Interviewer: The binder covers a helical face of a Falsibacillus GTP cyclohydrolase, along with neighbouring strand and loop residues. The target sequence, which may be one domain of the enzyme, is: MLIVDLDFKHPNQEMEQIHEQHLKFLKKYYENKTFMTSGPKLSANGGIIVAGNISRARLEEILKEDPYYQNGFMEFRIIEFSSTLVSSDIGVFFQEEIV

The starting binder is an antibody Fv: VH: DVQLQESGPSLVKPSQTLSLTCSVTGDSMSFGIWSWIRKFPGNRLEYMGYVVGSGYTRYNPSLKSRISITRDTSKNQYYLDLNSVTTEDTATYYCANMWDLYWGQGTLVTVSA VL: DIVLTQSPATLSVTPGNSVSLSCRASQSIMFYFHWYQQKSHESPRLLIKYSSVLASGIPSRFRGRGRGTRFRLSINSVETEDFGMYFCQQQALFPFTFGGGTKLEIK

This is the structural model for those sequences.
């Protein structure tokens, strides 16, 4: 299980002009089920992405496709963890074989 | 060309369930933030809730357990059920996709005896 | 819930003059913020998305700016078709609340 901590950097505030390109990037990886959930941080400048069933190295490659990263508006760090306890409501994400 | 169209009754009696349908054309509901929004007399807008393509929902706490939003991807439709309505639920109801920022035309629902 | 406060409630203007509308958020929403126009008996029309991005088909006389808690909509050289209601919306924290509106009317 991988958590992506996005930190937005914007000395000139051009992020708004490419935000829709960022949403298109997110849509691509939701549709192929790489991303499980994401959203803006409530108390800080940035966002969170939760990804599963993917290597850290592959996820780093994917995150560099983000227009925010490519334009220097974003940096990220990846937190990898082992899911020991899982709620029954989300168990399908940990038991399903990915095709 | 994307269109969202609300349909349902224009008059509902107090204590009944208000049920509306949003029909989506020109876009697939498999992805998006498929929302219900209402505008009260006096121009106050309220975001009611949404359903996403997977069926995950979020509801405005102000509506508590009265609201249910569901979808049928085979019909490319999603639905609002608002239980136990009162005259205070009289409003124009809009469907909207808040990922792409498209709105329907709205439908006025009046709650009166 | 994030409260959006629009001011003024009513703005009277002679066509050809320029105006500015304000919306203030009760906490920072970065740029997750939209402006809409609504005329009588019509659905809301998206004008500005993400604080400053002009929506498709919207004339360049509309301009949005702001970030964090303070947002403005400017209309340069108001035309008769611009009269109506204007609403702001935040999309940072659910529920995605709206402002109370500004009525733009002919002076």
């Amino acid at each position: 299980m991988l958590i992506v901590d996005l930190d937005f950097k914007h000395p000139n505030q051009e992020m708004e002009q490419i935000h829709e390109q960022h949403l298109k990037f997110l849509k691509k990886y939701y549709e192929n089920k790489t991303f499980m959930t994401s959203g803006p941080k409530l108390s800080a400048n940035g966002g969170i992405i939760v990804a599963g069933n993917i290597s850290r190295a592959r996820l780093e490659e994917i995150l560099k496709e983000d227009p925010y990263y490519q334009n220097g508006f974003m940096e990220f760090r990846i937190i990898e963890f082992s899911s020991t306890l899982v709620s029954s409501d989300i168990g399908v994400f940990f038991q399903e074989e990915i095709v | 060309d994307v269109q969202l169209q609300e349909s349902g009754p224009s008059l509902v009696k107090p204590s009944q369930t208000l049920s509306l349908t949003c029909s989506v054309t020109g876009d697939s509901m498999s992805f998006g933030i498929w929302s219900w929004i209402r505008k009260f007399p006096g121009n106050r807008l309220e975001y009611m809730g949404y359903v996403v393509g997977s069926g995950y929902t979020r509801y405005n706490p102000s509506l508590k357990s009265r609201i249910s939003i569901t979808r049928d991807t085979s019909k490319n439709q999603y639905y609002l059920d608002l239980n136990s309505v009162t005259t205070e639920d009289t409003a124009t109801y809009y469907c909207a996709n808040m990922w792409d920022l498209y709105w329907g035309q709205g439908t006025l629902v009046t709650v009166s005896a | 819930d994030i409260v959006l406060t629009q001011s003024p409630a009513t703005l009277s203007v002679t066509p050809g003059n320029s105006v500015s509308l304000s919306c203030r958020a009760s906490q920072s929403i970065m740029f997750y913020f939209h402006w809409y126009q609504q005329k009588s008996h019509e659905s809301p029309r998206l004008l500005i998305k993400y604080s400053s991005v002009l929506a498709s088909g919207i004339p360049s006389r509309f301009r949005g700016r702001g970030r964090g808690t303070r947002f403005r909509l400017s209309i340069n050289s108001v035309e008769t078709e611009d009269f109506g209601m204007y609403f702001c919306q935040q999309q940072a924290l659910f529920p995605f609340t709206f402002g109370g509106g500004t009525k733009l009317e002919i002076k």

Designer: The structures and the effect of each substitution are computed, not measured. H: and L: mark the antibody's heavy and light chains, target residues have no prefix, and numbering is sequential along each chain. The heavy chain starts against L23, L26, K27 and Y30, while the light chain covers M15, E16, H19 and E20 and reaches F8, P40 and L42.

Interviewer: True or false: L:L93F would cost the binder some of its predicted binding.

Designer: False; it is predicted to gain binding. This CDR-L3 leucine touches only L42, whereas phenylalanine lies against P40, K41 and L42, and L:Y50 picks up L23. The broad ring probably covers more of this largely nonpolar patch. This candidate becomes the best design so far.

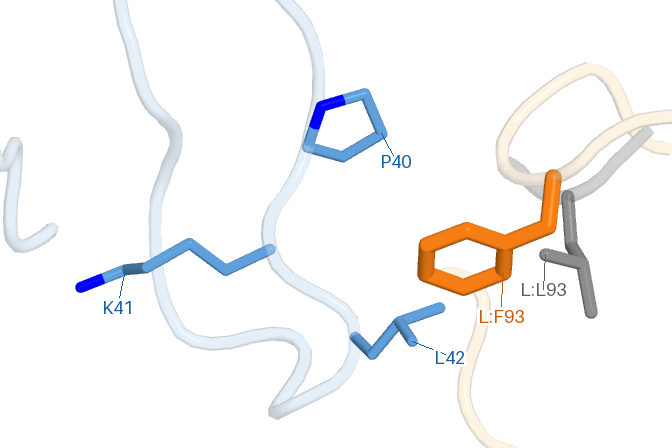
L:L93F beside P40, K41 and L42, with the old side chain gray, the new one orange and target residues blue. Only one of the repeated predictions is pictured each time, with dashes for its possible hydrogen bonds; the text goes by what most predictions agree on, which may be fewer bonds.

Interviewer: Does H:W99Y/L:Y32W/L:A92G do anything to binding at all?

Designer: Yes, it strengthens predicted binding. In CDR-H3, H:W99 rests on L23 and L26; tyrosine gives up L26 but keeps L23 and hydrogen-bonds to its backbone. In CDR-L1, L:Y32 meets H19 and P40, while the larger tryptophan spans F8, P40 and A44. L:92 only grazes P40 as either alanine or glycine. Elsewhere, L:M30 gains P11, L:F93 gains A44 and L:Y50 loses L23. This candidate alone cannot divide the credit, and all three substitutions carry forward.

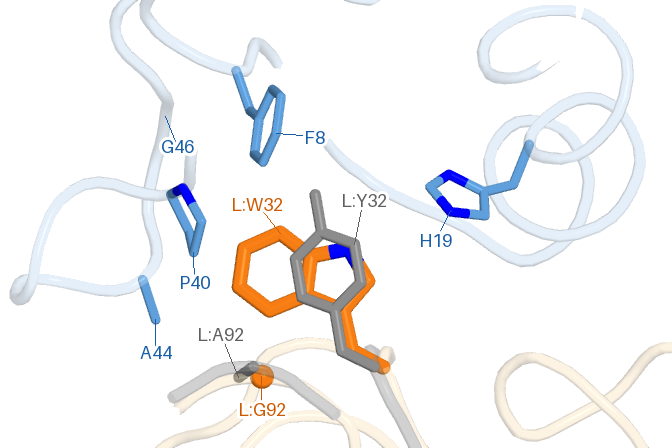
L:Y32W and L:A92G with F8, H19, P40, A44 and G46.

Interviewer: Does H:D27E/H:F31M/L:F31Y make this binder stickier?

Designer: No, it is predicted to be far less sticky, and no reliable pose emerges. Beforehand, H:D27 has no steady contact, H:F31 leans on K27 and Y30, and L:F31 sits on M15, E16 and H19. Losing one ring or adding a hydroxyl to the other could be costly, but the effects can't be separated. None is kept.

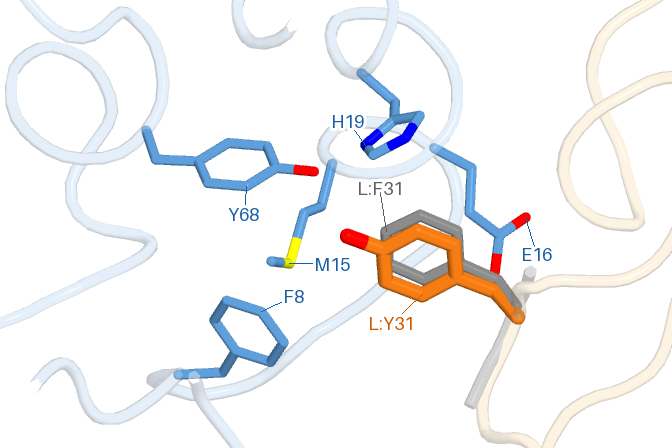
L:F31Y laid onto the earlier design's pose, with F8, M15, E16, H19 and Y68.

Interviewer: A basic question: what does L:S52T do to affinity?

Designer: It sharply reduces predicted affinity. The CDR-L2 serine touches Q13 and hydrogen-bonds to E16; threonine keeps only the Q13 contact. L:Y50 also loses E20, though L:R67 gains a hydrogen bond to the N12 backbone. The extra methyl may stop the hydroxyl from facing E16, so serine stays.

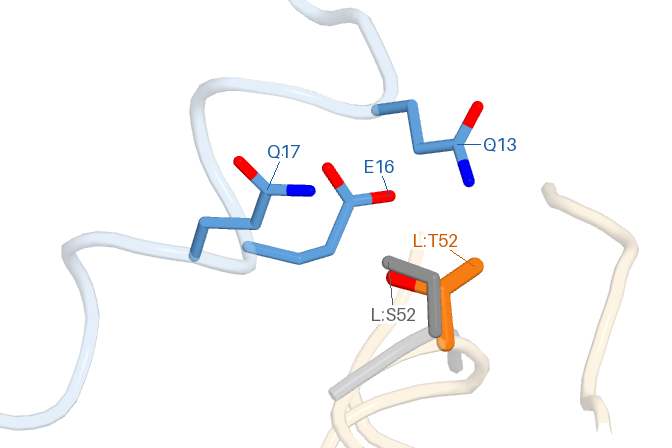
L:S52T with Q13, E16 and Q17.

Interviewer: Consider L:F31I. Does it raise, lower or preserve binding?

Designer: It lowers predicted binding greatly, leaving the binder without a dependable placement. The CDR-L1 phenylalanine covers M15, E16 and H19. Isoleucine is also hydrophobic, but it is shorter and branched, and probably can't lie across the helix as a flat ring does. Phenylalanine remains.

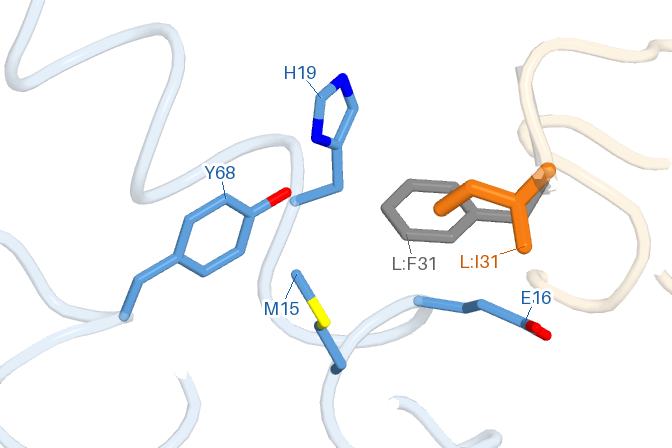
L:F31I laid onto the earlier design's pose, with M15, E16, H19 and Y68.

Interviewer: True or false: L:F93E would cost the binder some binding.

Designer: True, much of the predicted binding is lost, and the pose becomes uncertain. The ring now covers P40, K41, L42 and A44. K41 might look like a partner for glutamate, but its neighbours are nonpolar, and burying a charge among them is likely expensive. The substitution is dropped.

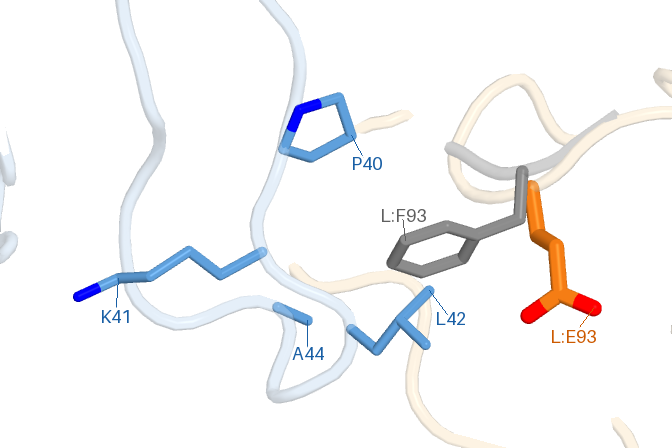
L:F93E laid onto the earlier design's pose, with P40, K41, L42 and A44.

Interviewer: Does L:W32Y, on its own, do anything to binding?

Designer: Yes, it weakens predicted binding considerably. Tyrosine touches H19 in place of tryptophan's F8, P40 and A44. L:M30 loses P11, L:Y50 loses E20, and L:R67 moves its backbone hydrogen bond from P11 to N12. This reversal isolates one of the earlier three substitutions and shows that tryptophan matters in this design, probably because its double ring bridges the nonpolar residues. It stays.

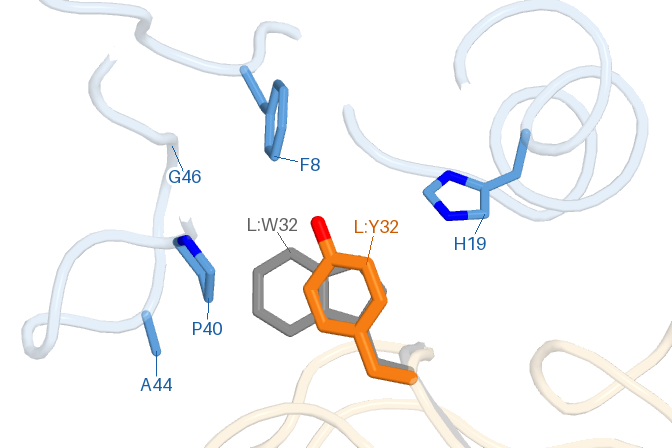
L:W32Y with F8, H19, P40, A44 and G46.

Interviewer: Does L:M30V make the binder stickier?

Designer: No, far less sticky in the prediction. The long, flexible CDR-L1 methionine reaches F8, P11, A44 and N45, while valine manages only A44. L:W32 loses A44, L:S52 loses Q13, and L:R67 again trades P11's backbone for N12's. Valine seems too short for the space, so methionine is retained.

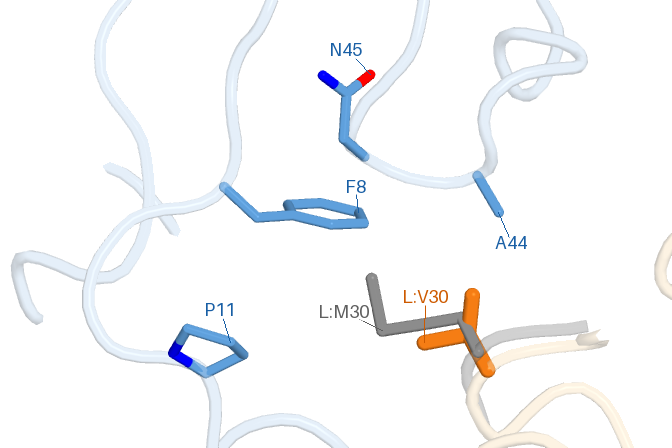
L:M30V with F8, P11, A44 and N45.

Interviewer: What does L:M30W/L:W32Y/L:V53R do to affinity?

Designer: It reduces predicted affinity steeply, with no trustworthy pose. It replaces both CDR-L1 residues that meet F8 and A44, plus the CDR-L2 valine against E16 and Q17. Arginine could in principle pair with E16, but L:R67 already does. Since L:W32Y is very costly alone, we can't judge the other two. All three are discarded.

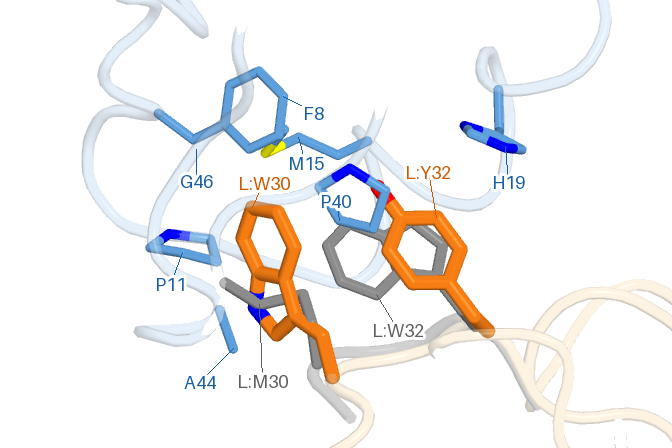
L:M30W and L:W32Y with F8, P11, M15, H19, P40, A44 and G46.

Interviewer: Consider L:F93L. Does it raise, lower or preserve binding?

Designer: It lowers computed binding substantially. Where phenylalanine spans P40, K41, L42 and A44, the restored leucine just brushes L42. L:M30 loses P11 and L:S52 loses Q13, while L:R67 gains the N12 backbone bond. Hydrophobicity alone appears insufficient here, and the ring is kept.

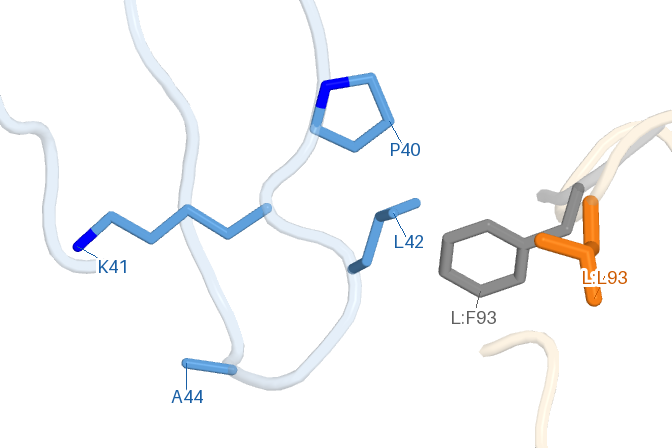
L:F93L with P40, K41, L42 and A44.

Interviewer: True or false: L:S28D would cost the binder some binding.

Designer: True, the predicted loss is large. This CDR-L1 serine hardly reaches A44, and aspartate makes fuller contact with it. However, L:W32 loses A44, L:M30 loses P11, and L:R67 loses its hydrogen bond to P11. Alanine offers the charge no partner, and the aspartate may unsettle the loop's packing. Serine stays.

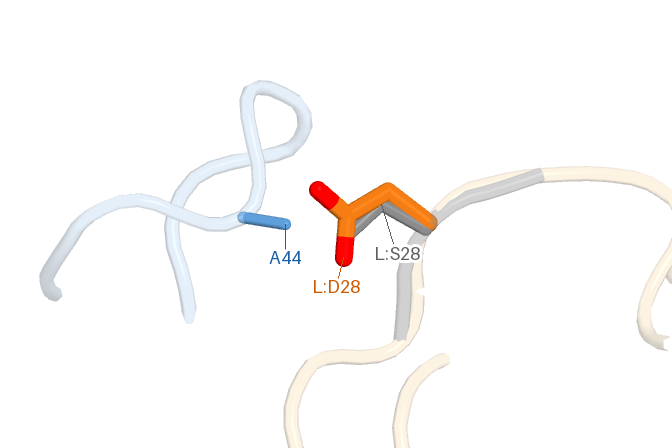
L:S28D beside A44.

Interviewer: Does H:Y99L do anything to binding?

Designer: Yes, it weakens predicted binding severely, and the complex has no convincing arrangement. Tyrosine both rests on L23 and hydrogen-bonds to its backbone. Leucine has neither a ring nor a side-chain donor. The starting tryptophan also sits on L23, so an aromatic shape may be what this site needs. Tyrosine remains.

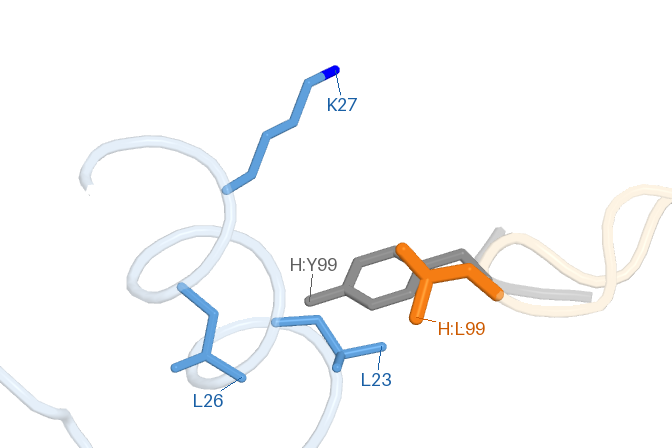
H:Y99L with L23, L26 and K27.

Interviewer: Does L:F93I make the binder stickier?

Designer: No, it is expected to be much less sticky. Like leucine, isoleucine shrinks the ring's coverage to a glancing touch on L42. L:W32 exchanges F8 and P40 for H19, L:M30 loses P11, and L:R67 bonds to the N12 backbone. That suggests L:F93 also helps seat CDR-L1, and it stays.

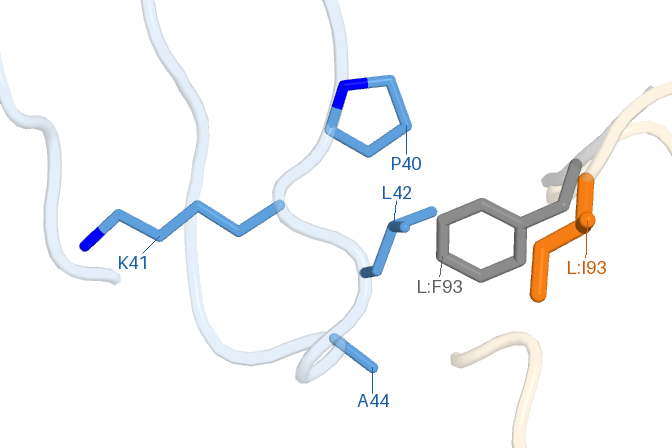
L:F93I with P40, K41, L42 and A44.

Interviewer: What does H:F31I do to affinity?

Designer: It reduces predicted affinity a great deal. In CDR-H1, isoleucine keeps phenylalanine's contacts with K27 and Y30 and adds E31. K27 also gains a contact with H:Y99 and a salt bridge with H:D100, and the only loss is L:W32 against A44. These contacts don't explain the drop. Perhaps a ring fits Y30 better, and phenylalanine is retained.

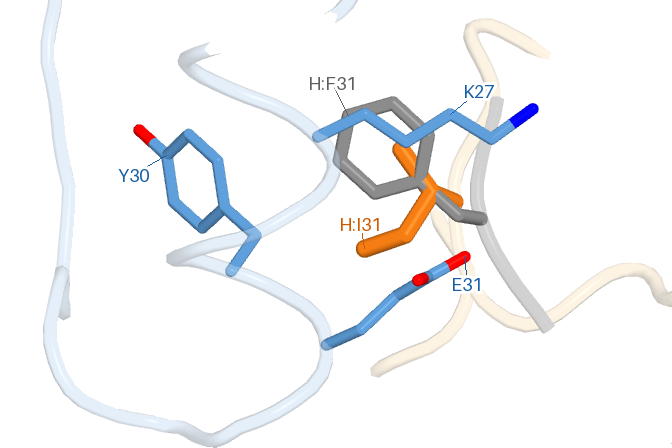
H:F31I with K27, Y30 and E31.

Interviewer: Consider H:Y99R. Does it raise, lower or preserve binding?

Designer: It lowers predicted binding heavily, and no credible pose remains. Arginine can donate hydrogen bonds, as tyrosine does to L23, but it brings a positive charge to a leucine surface near K27. Together with the leucine candidate, this suggests that neither a donor nor a greasy side chain suffices. Tyrosine stays.

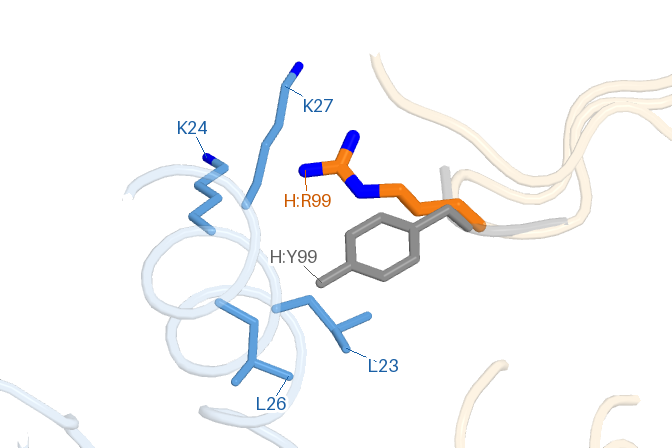
H:Y99R laid onto the earlier design's pose, with L23, K24, L26 and K27.

Interviewer: True or false: L:F31P would cost the binder some binding.

Designer: True, predicted binding falls a long way, and the placement is unresolved. Proline removes the aromatic ring from M15, E16 and H19, and it restricts the backbone between L:M30 and L:W32. As with isoleucine, the missing ring may be explanation enough. It is not kept.

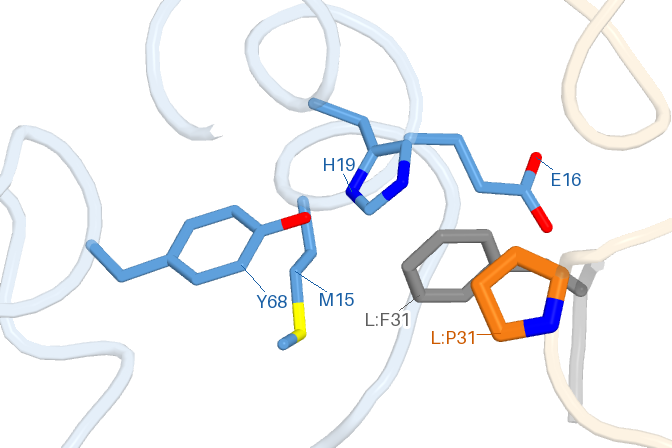
L:F31P with M15, E16, H19 and Y68.

Interviewer: Which design comes out best overall?

Designer: The one carrying H:W99Y/L:Y32W/L:A92G/L:L93F. It is predicted to bind far better than the start, with a confidently modelled interface. Its sequence is: VH: DVQLQESGPSLVKPSQTLSLTCSVTGDSMSFGIWSWIRKFPGNRLEYMGYVVGSGYTRYNPSLKSRISITRDTSKNQYYLDLNSVTTEDTATYYCANMYDLYWGQGTLVTVSA VL: DIVLTQSPATLSVTPGNSVSLSCRASQSIMFWFHWYQQKSHESPRLLIKYSSVLASGIPSRFRGRGRGTRFRLSINSVETEDFGMYFCQQQGFFPFTFGGGTKLEIK

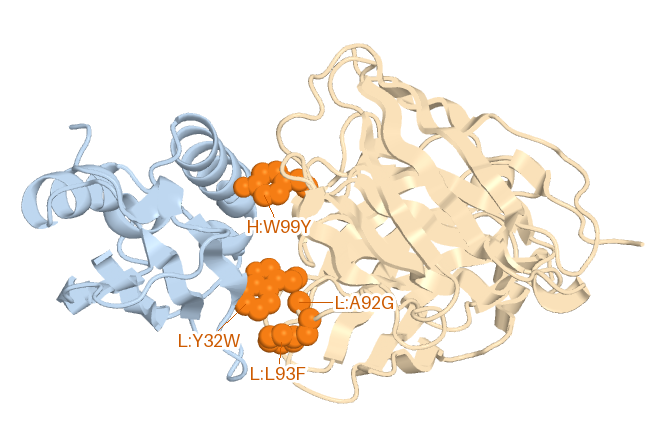
The whole final complex, with the target pale blue, the binder pale orange and side chains that differ from the start as orange spheres.

Interviewer: What does this target want from a binder?

Designer: The predictions favor broad, uncharged side chains over the strand and loop patch: phenylalanine at L:93 across P40, K41, L42 and A44, tryptophan at L:32 against F8 and P40, and a long methionine at L:30 reaching P11 and N45. Along the helical face they favor rings, with L:F31 on M15, E16 and H19, H:Y99 on L23, and H:F31 on K27 and Y30.

The acidic residues have polar partners. L:S52 hydrogen-bonds to E16, and the framework residues L:R67 and L:K49 form salt bridges with E16 and E20 respectively, though neither bridge is tested by substitution.

The predictions disfavor replacing those rings with aliphatic residues, shrinking L:M30 or L:W32, branching L:S52, and putting glutamate at L:93, aspartate at L:28 or arginine at H:99.